The target is an HNH domain-containing protein from Microcystis.

Target sequence: MANNRFPRPELLLHPNIPKPLHGINPRTILGQKWWNAQRQLAYAEQDYHCWACGIHKTSAKYHRWLEAHEVYDIDYGTGRVEMKEVCALCHSCHQYIHDGRMQKLFEQGKLSFEKYIDILAHGERLVKDYLTEVAINYRGQTWKKPFEGTFPFQDTFPDVTVPGLPRPVQSQVDWQEWHLVVEGREYYTRFSDVQEWTDYYQWLHRNNLTDNFQIFAQFKESK

Starting minibinder: SFFRFLVRILMSPDHEYAKKALRKIFDNFGPSKRGSEIKLLIKYLYKKGLISEERYKDYMEILK

Predicted structure:
Amino acid sequence: MANNRFPRPELLLHPNIPKPLHGINPRTILGQKWWNAQRQLAYAEQDYHCWACGIHKTSAKYHRWLEAHEVYDIDYGTGRVEMKEVCALCHSCHQYIHDGRMQKLFEQGKLSFEKYIDILAHGERLVKDYLTEVAINYRGQTWKKPFEGTFPFQDTFPDVTVPGLPRPVQSQVDWQEWHLVVEGREYYTRFSDVQEWTDYYQWLHRNNLTDNFQIFAQFKESK
Amino acid sequence: SFFRFLVRILMSPDHEYAKKALRKIFDNFGPSKRGSEIKLLIKYLYKKGLISEERYKDYMEILK
Repeated sequence: MANNRFPRPELLLHPNIPKPLHGINPRTILGQKWWNAQRQLAYAEQDYHCWACGIHKTSAKYHRWLEAHEVYDIDYGTGRVEMKEVCALCHSCHQYIHDGRMQKLFEQGKLSFEKYIDILAHGERLVKDYLTEVAINYRGQTWKKPFEGTFPFQDTFPDVTVPGLPRPVQSQVDWQEWHLVVEGREYYTRFSDVQEWTDYYQWLHRNNLTDNFQIFAQFKESK
Repeated sequence: SFFRFLVRILMSPDHEYAKKALRKIFDNFGPSKRGSEIKLLIKYLYKKGLISEERYKDYMEILK
């Protein structure tokens, strides 16, 4: 595969990890030492430039360092979530992906309006530029079709099209079939269904233990 | 999020869709705190050069 394009703004379109796998991630499974090695490789691979926007770490707006982010292939037909790589992102690109967290911080007064909108605009320009490029590459295709998406407020505004966002994928995969693949090993969710997950999270919340939300599926090695 | 939803709409290459969508969104929030945030967002996008002067004027007219 000759996919050596740089920068890669499509990284900003990475979907959320499916809920059955919340709390299961490579860092918690394989440990901090492994994670530190992965992120150092990612930082160096593009000569300390953000993989999404191309800025060198020393020119990044908010922090003069890069942040590591896992990139997954998600198969909504089988529940297989494979970690493909660790990428290196400037703070603006990394926070853009975590827009839900930014919204929470803004509502709590811990993130200023100016910084929040600056980060959103940074990511949205990159996404717009990428999707425009993709549309140009389609024969007879305007960018409108590849820009069709679903957004959390879509139900509130059903006649408003949100251009350029990936559509959330409805999945028929049984909850217990969801698994993470890292370093060739499979890690399954410990939860059988959404109710069990919800009960666990509510228990943590009632006991002020939500910072201890750690979920490990049993490691199952396939032979 | 609401603001990413709004930024995507306001920076849409389809100017007429952006205006229609802004009208519907603003009609839901009017003079509330969220309505004030919409006005501030549009001013910020213009200040940063992310929307044209034509877009800025049209959006601000909708918000009168």

All structures and changes in binding described here are a computer model's predictions, and none has been measured.

## Candidate 1: S12M

Binder S12 sits in the loop after helix 1 and makes no steady contact with the target. With methionine there, computed binding goes up, and this candidate becomes the incumbent. M12 packs against target P163, while its neighbor M11 picks up target E124 and K128. The longer, nonpolar side chain probably reaches surface that serine cannot.

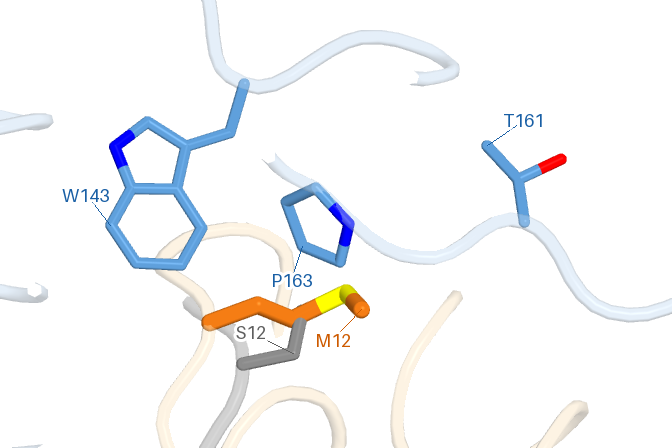
S12M near target W143, T161 and P163, with the old side chain gray, the new one orange and target residues blue. Each close-up shows one of several predicted models, with close polar atoms joined by dashes; the text goes by what most predictions agree on, which may be fewer bonds.

## Candidate 2: P13D, E37N

In the same binder loop, P13 has no lasting contact, while E37 on helix 3 rests against target F113. The pair of replacements is computed to be favorable, and both are kept. D13 forms a salt bridge with target K128, which also gains a hydrogen bond to the binder backbone at M11. N37 still touches target F113. The charge pairing is the likelier explanation, though neither replacement is tested alone.

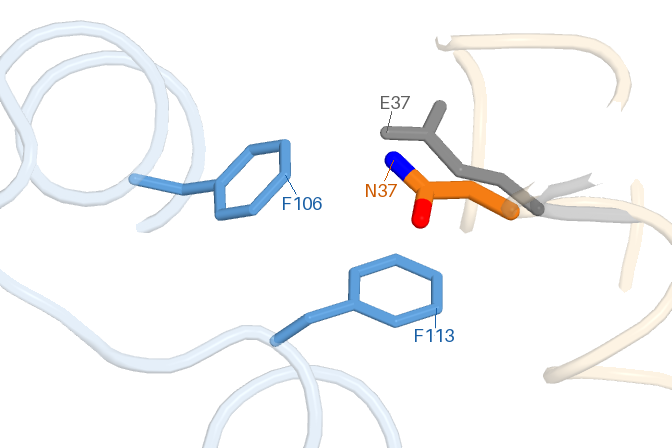
E37N beside target F106 and F113.

## Candidate 3: I9M, N37V

Binder I9, on helix 1, packs against target V160 and V162, and N37 touches target F113. Computed binding goes down, so the incumbent stands. M9 keeps target V162 but loses V160, whereas V37 retains the F113 contact. Branched isoleucine may fit the two valines better than flexible methionine, although V37 could share the cost.

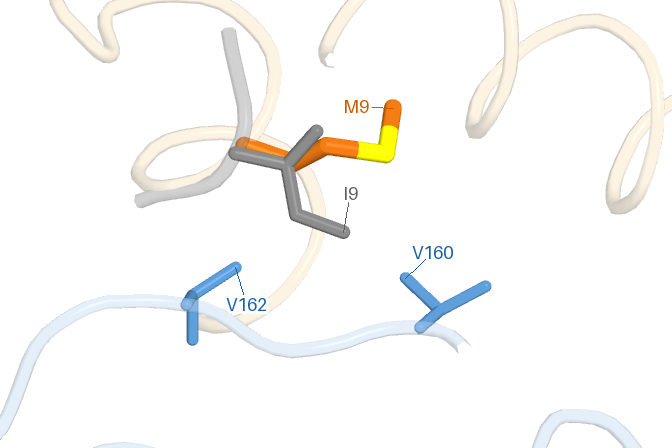
I9M with target V160 and V162.

## Candidate 4: F3D, Y44R

Binder F3, on helix 1, lies against target F113 and Y116. Y44, on helix 3, packs against target I117 and D118 and hydrogen-bonds to the latter. Computed binding is essentially unchanged, and neither replacement is kept. D3 gives up target F113 but hydrogen-bonds to Y116, and R44 forms a salt bridge with target D118. New polar interactions may offset the lost aromatic packing.

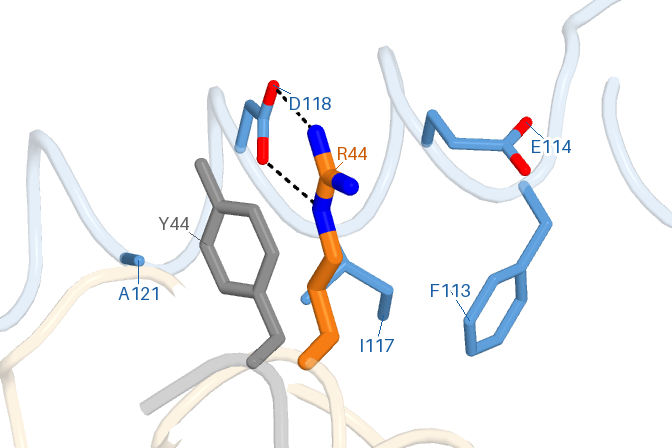
Y44R among target F113, E114, I117 and D118.

## Candidate 5: Y17W

From helix 2, binder Y17 hydrogen-bonds to the target backbone at D159 and T161. This replacement is computed to be unfavorable and is dropped. W17 packs against target V160 and T161, but the hydrogen bonds are gone. The larger ring may sit awkwardly against this loop, which would make the cost a matter of fit as well as of the missing hydroxyl.

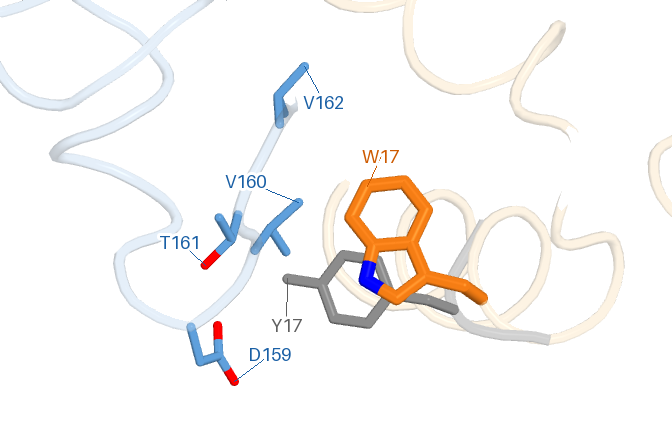
Y17W along target D159, V160, T161 and V162.

## Candidate 6: V7F, L40A

Binder V7 on helix 1 touches target E124, and L40 on helix 3 touches target F113. Together the replacements leave computed binding about level, and the incumbent stays. F7 adds target A121, and even the small A40 still reaches target F113. Either both sites tolerate a change in size, or their effects cancel.

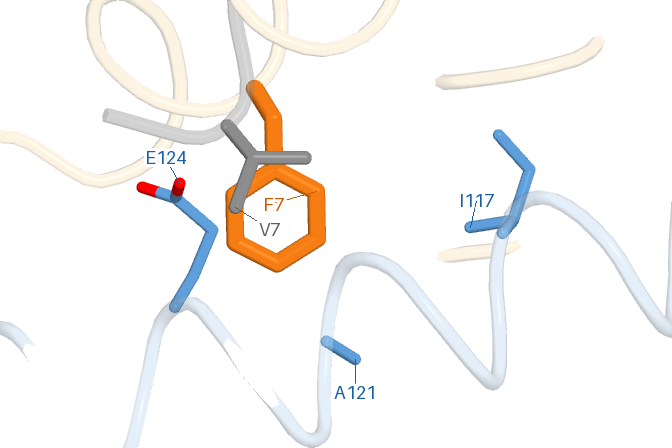
V7F near target I117, A121 and E124.

## Candidate 7: S1T, L45H

At the binder's N-terminus, S1 hydrogen-bonds to target D99 and Y116, holds D99 through its backbone too, and touches Q103. L45, on helix 3, only grazes target A121. Computed binding goes down sharply, and the candidate is discarded. T1 still hydrogen-bonds to target D99 but loses the backbone bond and the bond to Y116. H45 brushes target I117 and A121. A branched residue may disturb the terminus, or a polar ring may suit the nonpolar surroundings of position 45 poorly; the two cannot be separated here.

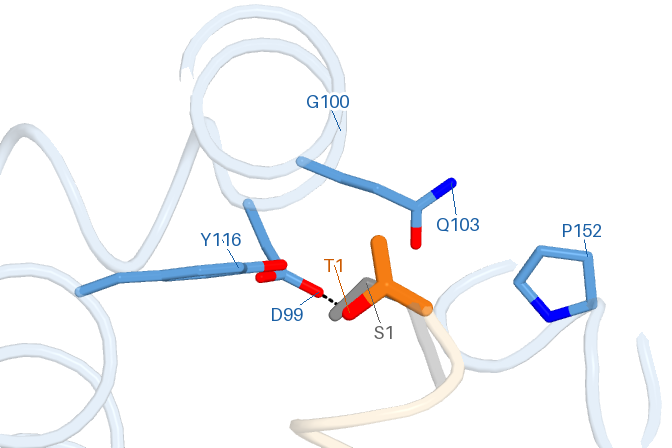
S1T with target D99, Q103 and Y116.

## Candidate 8: S1R, I9N, Y17E, Y44F

These replacements involve binder S1 (bonded to target D99 and Y116), I9 (against target V160 and V162), Y17 (bonded to the target backbone) and Y44 (on target I117 and D118). The combination is computed to be strongly unfavorable, leaving the incumbent in place. The binder shifts, R1 scarcely reaches target D99 and Q103, and N9 and E17 have no steady contacts. F44 still packs against the target. Loosening several attachments at once plausibly explains the drop.

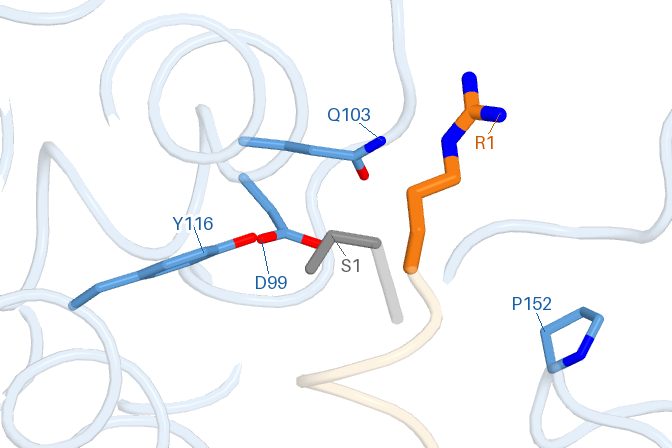
S1R near target D99, Q103 and Y116.

## Candidate 9: N37Q, Y44L

On binder helix 3, N37 touches target F113, and Y44 contacts target I117 and D118. The pair is computed to be neutral and is not adopted. Q37 only skims target F106 and F113. L44 loses the hydrogen bond to target D118 but lies across F113, E114 and I117, so nonpolar packing seems an adequate substitute.

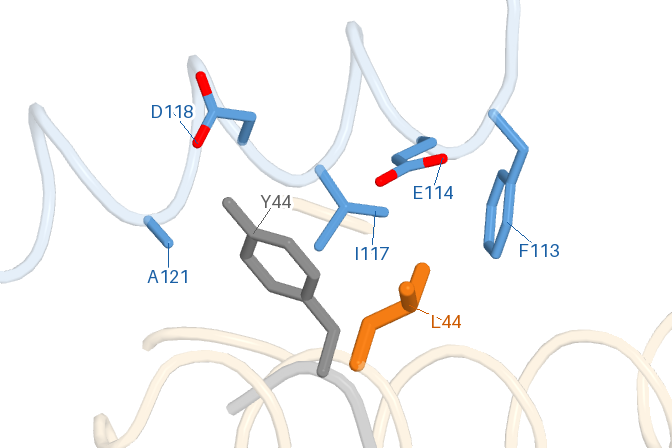
Y44L among target F113, E114, I117 and D118.

## Candidate 10: S1G, R4K, N37Q, Y44L

The previous pair returns, along with replacements at binder S1, bonded to target D99 and Y116, and R4, which packs against target Y96 and L120 and forms a salt bridge with D99. Computed binding again holds steady, as does the incumbent. K4 trades the salt bridge for a hydrogen bond to the backbone of target Y96. G1 keeps only the backbone bond to target D99. Threonine and arginine both lost that bond, so it may matter more than serine's hydroxyl.

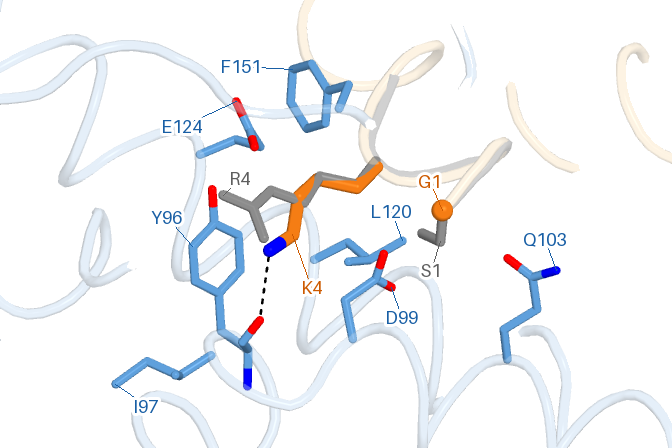
R4K and S1G near target Y96, D99, Q103 and L120.

## Candidate 11: L41A, Y44I, K48R, L50Y

On binder helix 3, L41 touches target I117, Y44 contacts target I117 and D118, and K48 lies near the like-charged target K61. In the following loop, L50 touches target R125. Computed binding goes up, making this the new incumbent.

A41 and I44 both pack against target F113 and I117. R48 remains near target K61 but forms salt bridges with E114 and D118. Y50 lies along target A121, H122 and R125 and hydrogen-bonds to the side chain and backbone of D118. The set appears to suit a target helix that has acidic groups beside nonpolar ones, but no single replacement can take the credit.

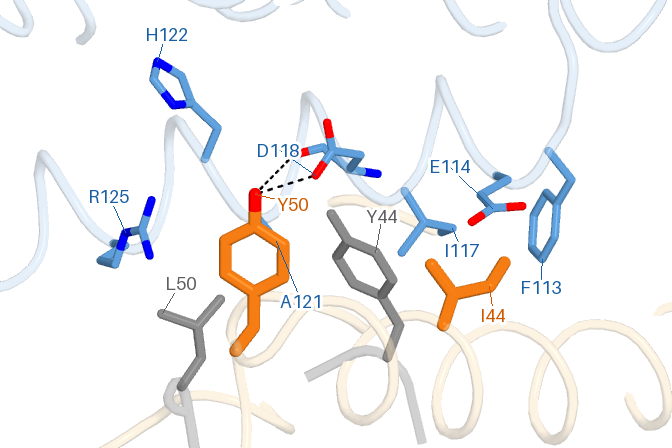
L50Y and Y44I along target F113, I117, D118, H122 and R125.

## Candidate 12: K24R

Binder K24, on helix 2, forms a salt bridge with target D159. Arginine makes no appreciable difference to computed binding, so lysine stays. R24 preserves the bridge and adds contact with target F157, suggesting that either positive side chain serves.

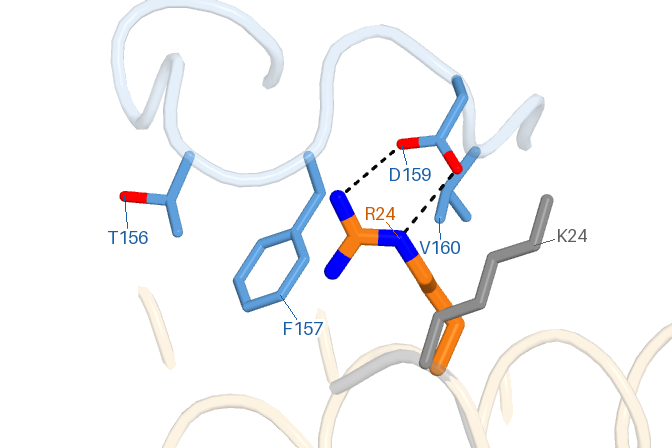
K24R beside target F157, D159 and V160.

## Candidate 13: R4K

Binder R4, paired with target D99 and packed against Y96 and L120, is now replaced alone. The change is computed to be neutral and is not carried forward. This time K4 keeps both the salt bridge and the packing, presumably because it also offers a long aliphatic stem with a positive tip.

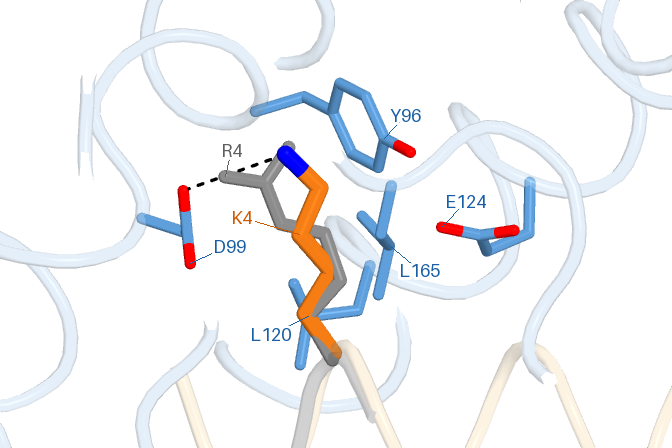
R4K with target Y96, D99 and L120.

## Candidate 14: Y17G, K24I, L40E, L45M

Binder Y17 bonds to the target backbone at D159 and T161, K24 pairs with target D159, and L40 and L45 touch target F113 and I117, respectively. Computed binding hardly moves, and the incumbent remains. G17 makes no steady contact, I24 trades the salt bridge for packing on target F157, and E40 and M45 keep their predecessors' partners. Unless something compensates, the Y17 hydrogen bonds are dispensable, which points toward poor fit as the trouble with tryptophan.

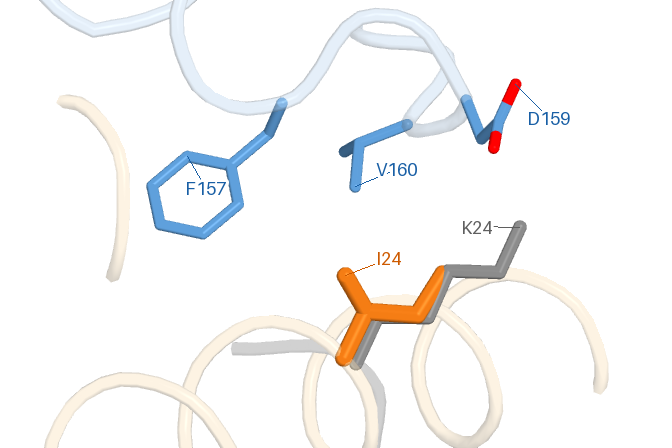
K24I near target F157, D159 and V160.

## Candidate 15: F3Y

Binder F3 now packs against target F113, Y116 and I117. Adding a hydroxyl leaves computed binding much as it was, and phenylalanine is retained. Y3 keeps those contacts and reaches target F106, so the site apparently accommodates the hydroxyl without rewarding it.

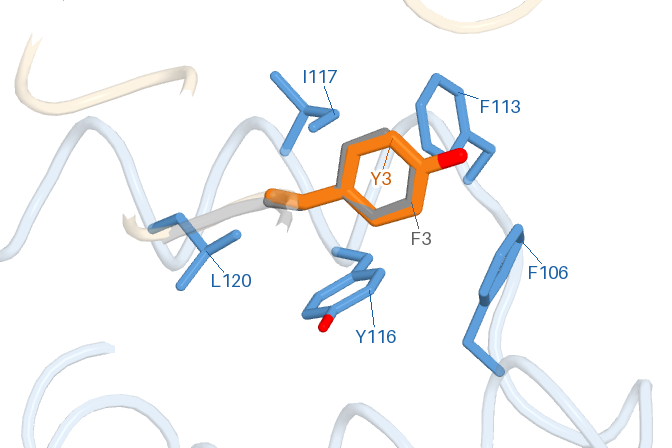
F3Y among target F106, F113, Y116 and I117.

## Candidate 16: F5L, K24P, N28D, Y50F

Binder F5, on helix 1, packs against target F151, F157, V160 and V162. K24 pairs with target D159, N28 on helix 2 touches target F157, and Y50 hydrogen-bonds to target D118. The set is computed to be roughly neutral and is not taken up. Yet the binder shifts, L5, P24 and D28 make no steady contacts, and F50 loses target D118 while keeping A121, H122 and R125. The contacts do not explain why so much loss costs so little.

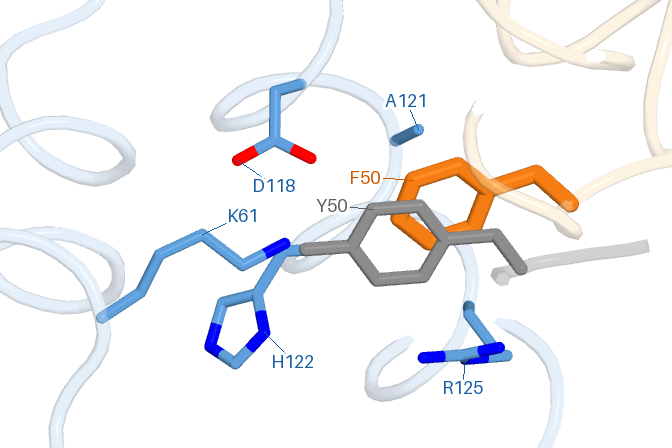
Y50F beside target D118, A121, H122 and R125.

## Candidate 17: S1G, M11F, F29L, R48K

Binder S1 bonds to target D99 and Y116, and M11 packs against target A121 and R125, its backbone bonded to K128. F29 on helix 2 touches target F153 and F157, and R48 pairs with target E114 and D118. Computed binding shows no clear change, so the incumbent holds. G1 again keeps the backbone bond to target D99, F11 adds target E124 but loses the K128 bond, L29 loses contact, and K48 retains the E114 bridge. The surviving interactions may be enough.

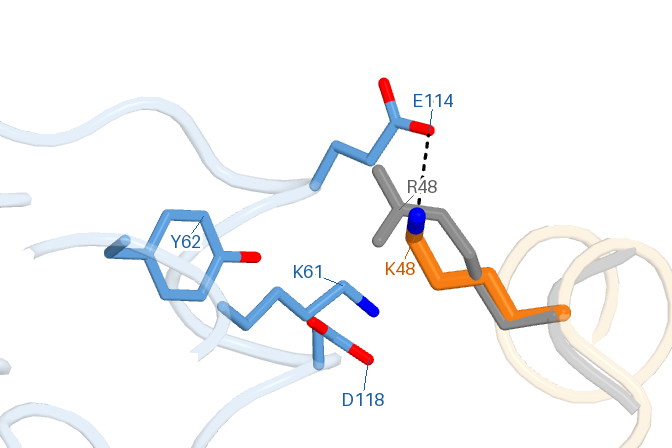
R48K near target K61, E114 and D118.

## The final design

The best design is candidate 11, which carries S12M, P13D, E37N, L41A, Y44I, K48R and L50Y. Its computed binding is far above the starting design's, and its interface is confidently predicted, although M12 no longer shows a steady contact.

Final sequence: SFFRFLVRILMMDDHEYAKKALRKIFDNFGPSKRGSNIKLAIKILYKRGYISEERYKDYMEILK

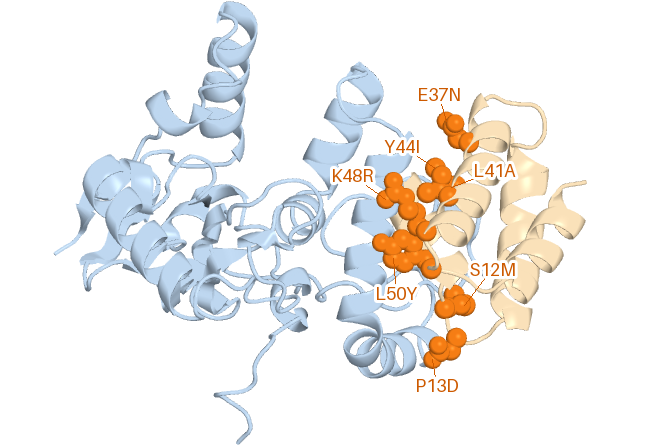
The final complex, with the target pale blue, the binder pale orange and side chains that differ from the start as orange spheres.

## What this target wants

The predictions favor nonpolar packing on two target surfaces. Binder F3, A41, I44 and L45 cover the helical patch around target F113 and I117, while binder F5, I9, I25 and F29 meet the loop around target F157 and V160. Branched isoleucine appears preferred at position 9; positions 3 and 40 are more forgiving.

Around that packing, the predictions favor complementary charge: arginine or lysine at binder position 4 for target D99, aspartate at 13 for target K128, and a positive residue at 48 for target E114 and D118. Binder R8 pairs with target E124 but is never varied. An aromatic residue at binder position 50 lies well along target A121, H122 and R125, and serine or glycine at position 1 preserves the backbone bond to target D99.

The clearest replacement to avoid is Y17W, computed to be unfavorable on its own. The predictions also argue against threonine or arginine at binder position 1, methionine or asparagine at 9, glutamate at 17 and histidine at 45, though each of these appears only alongside other replacements.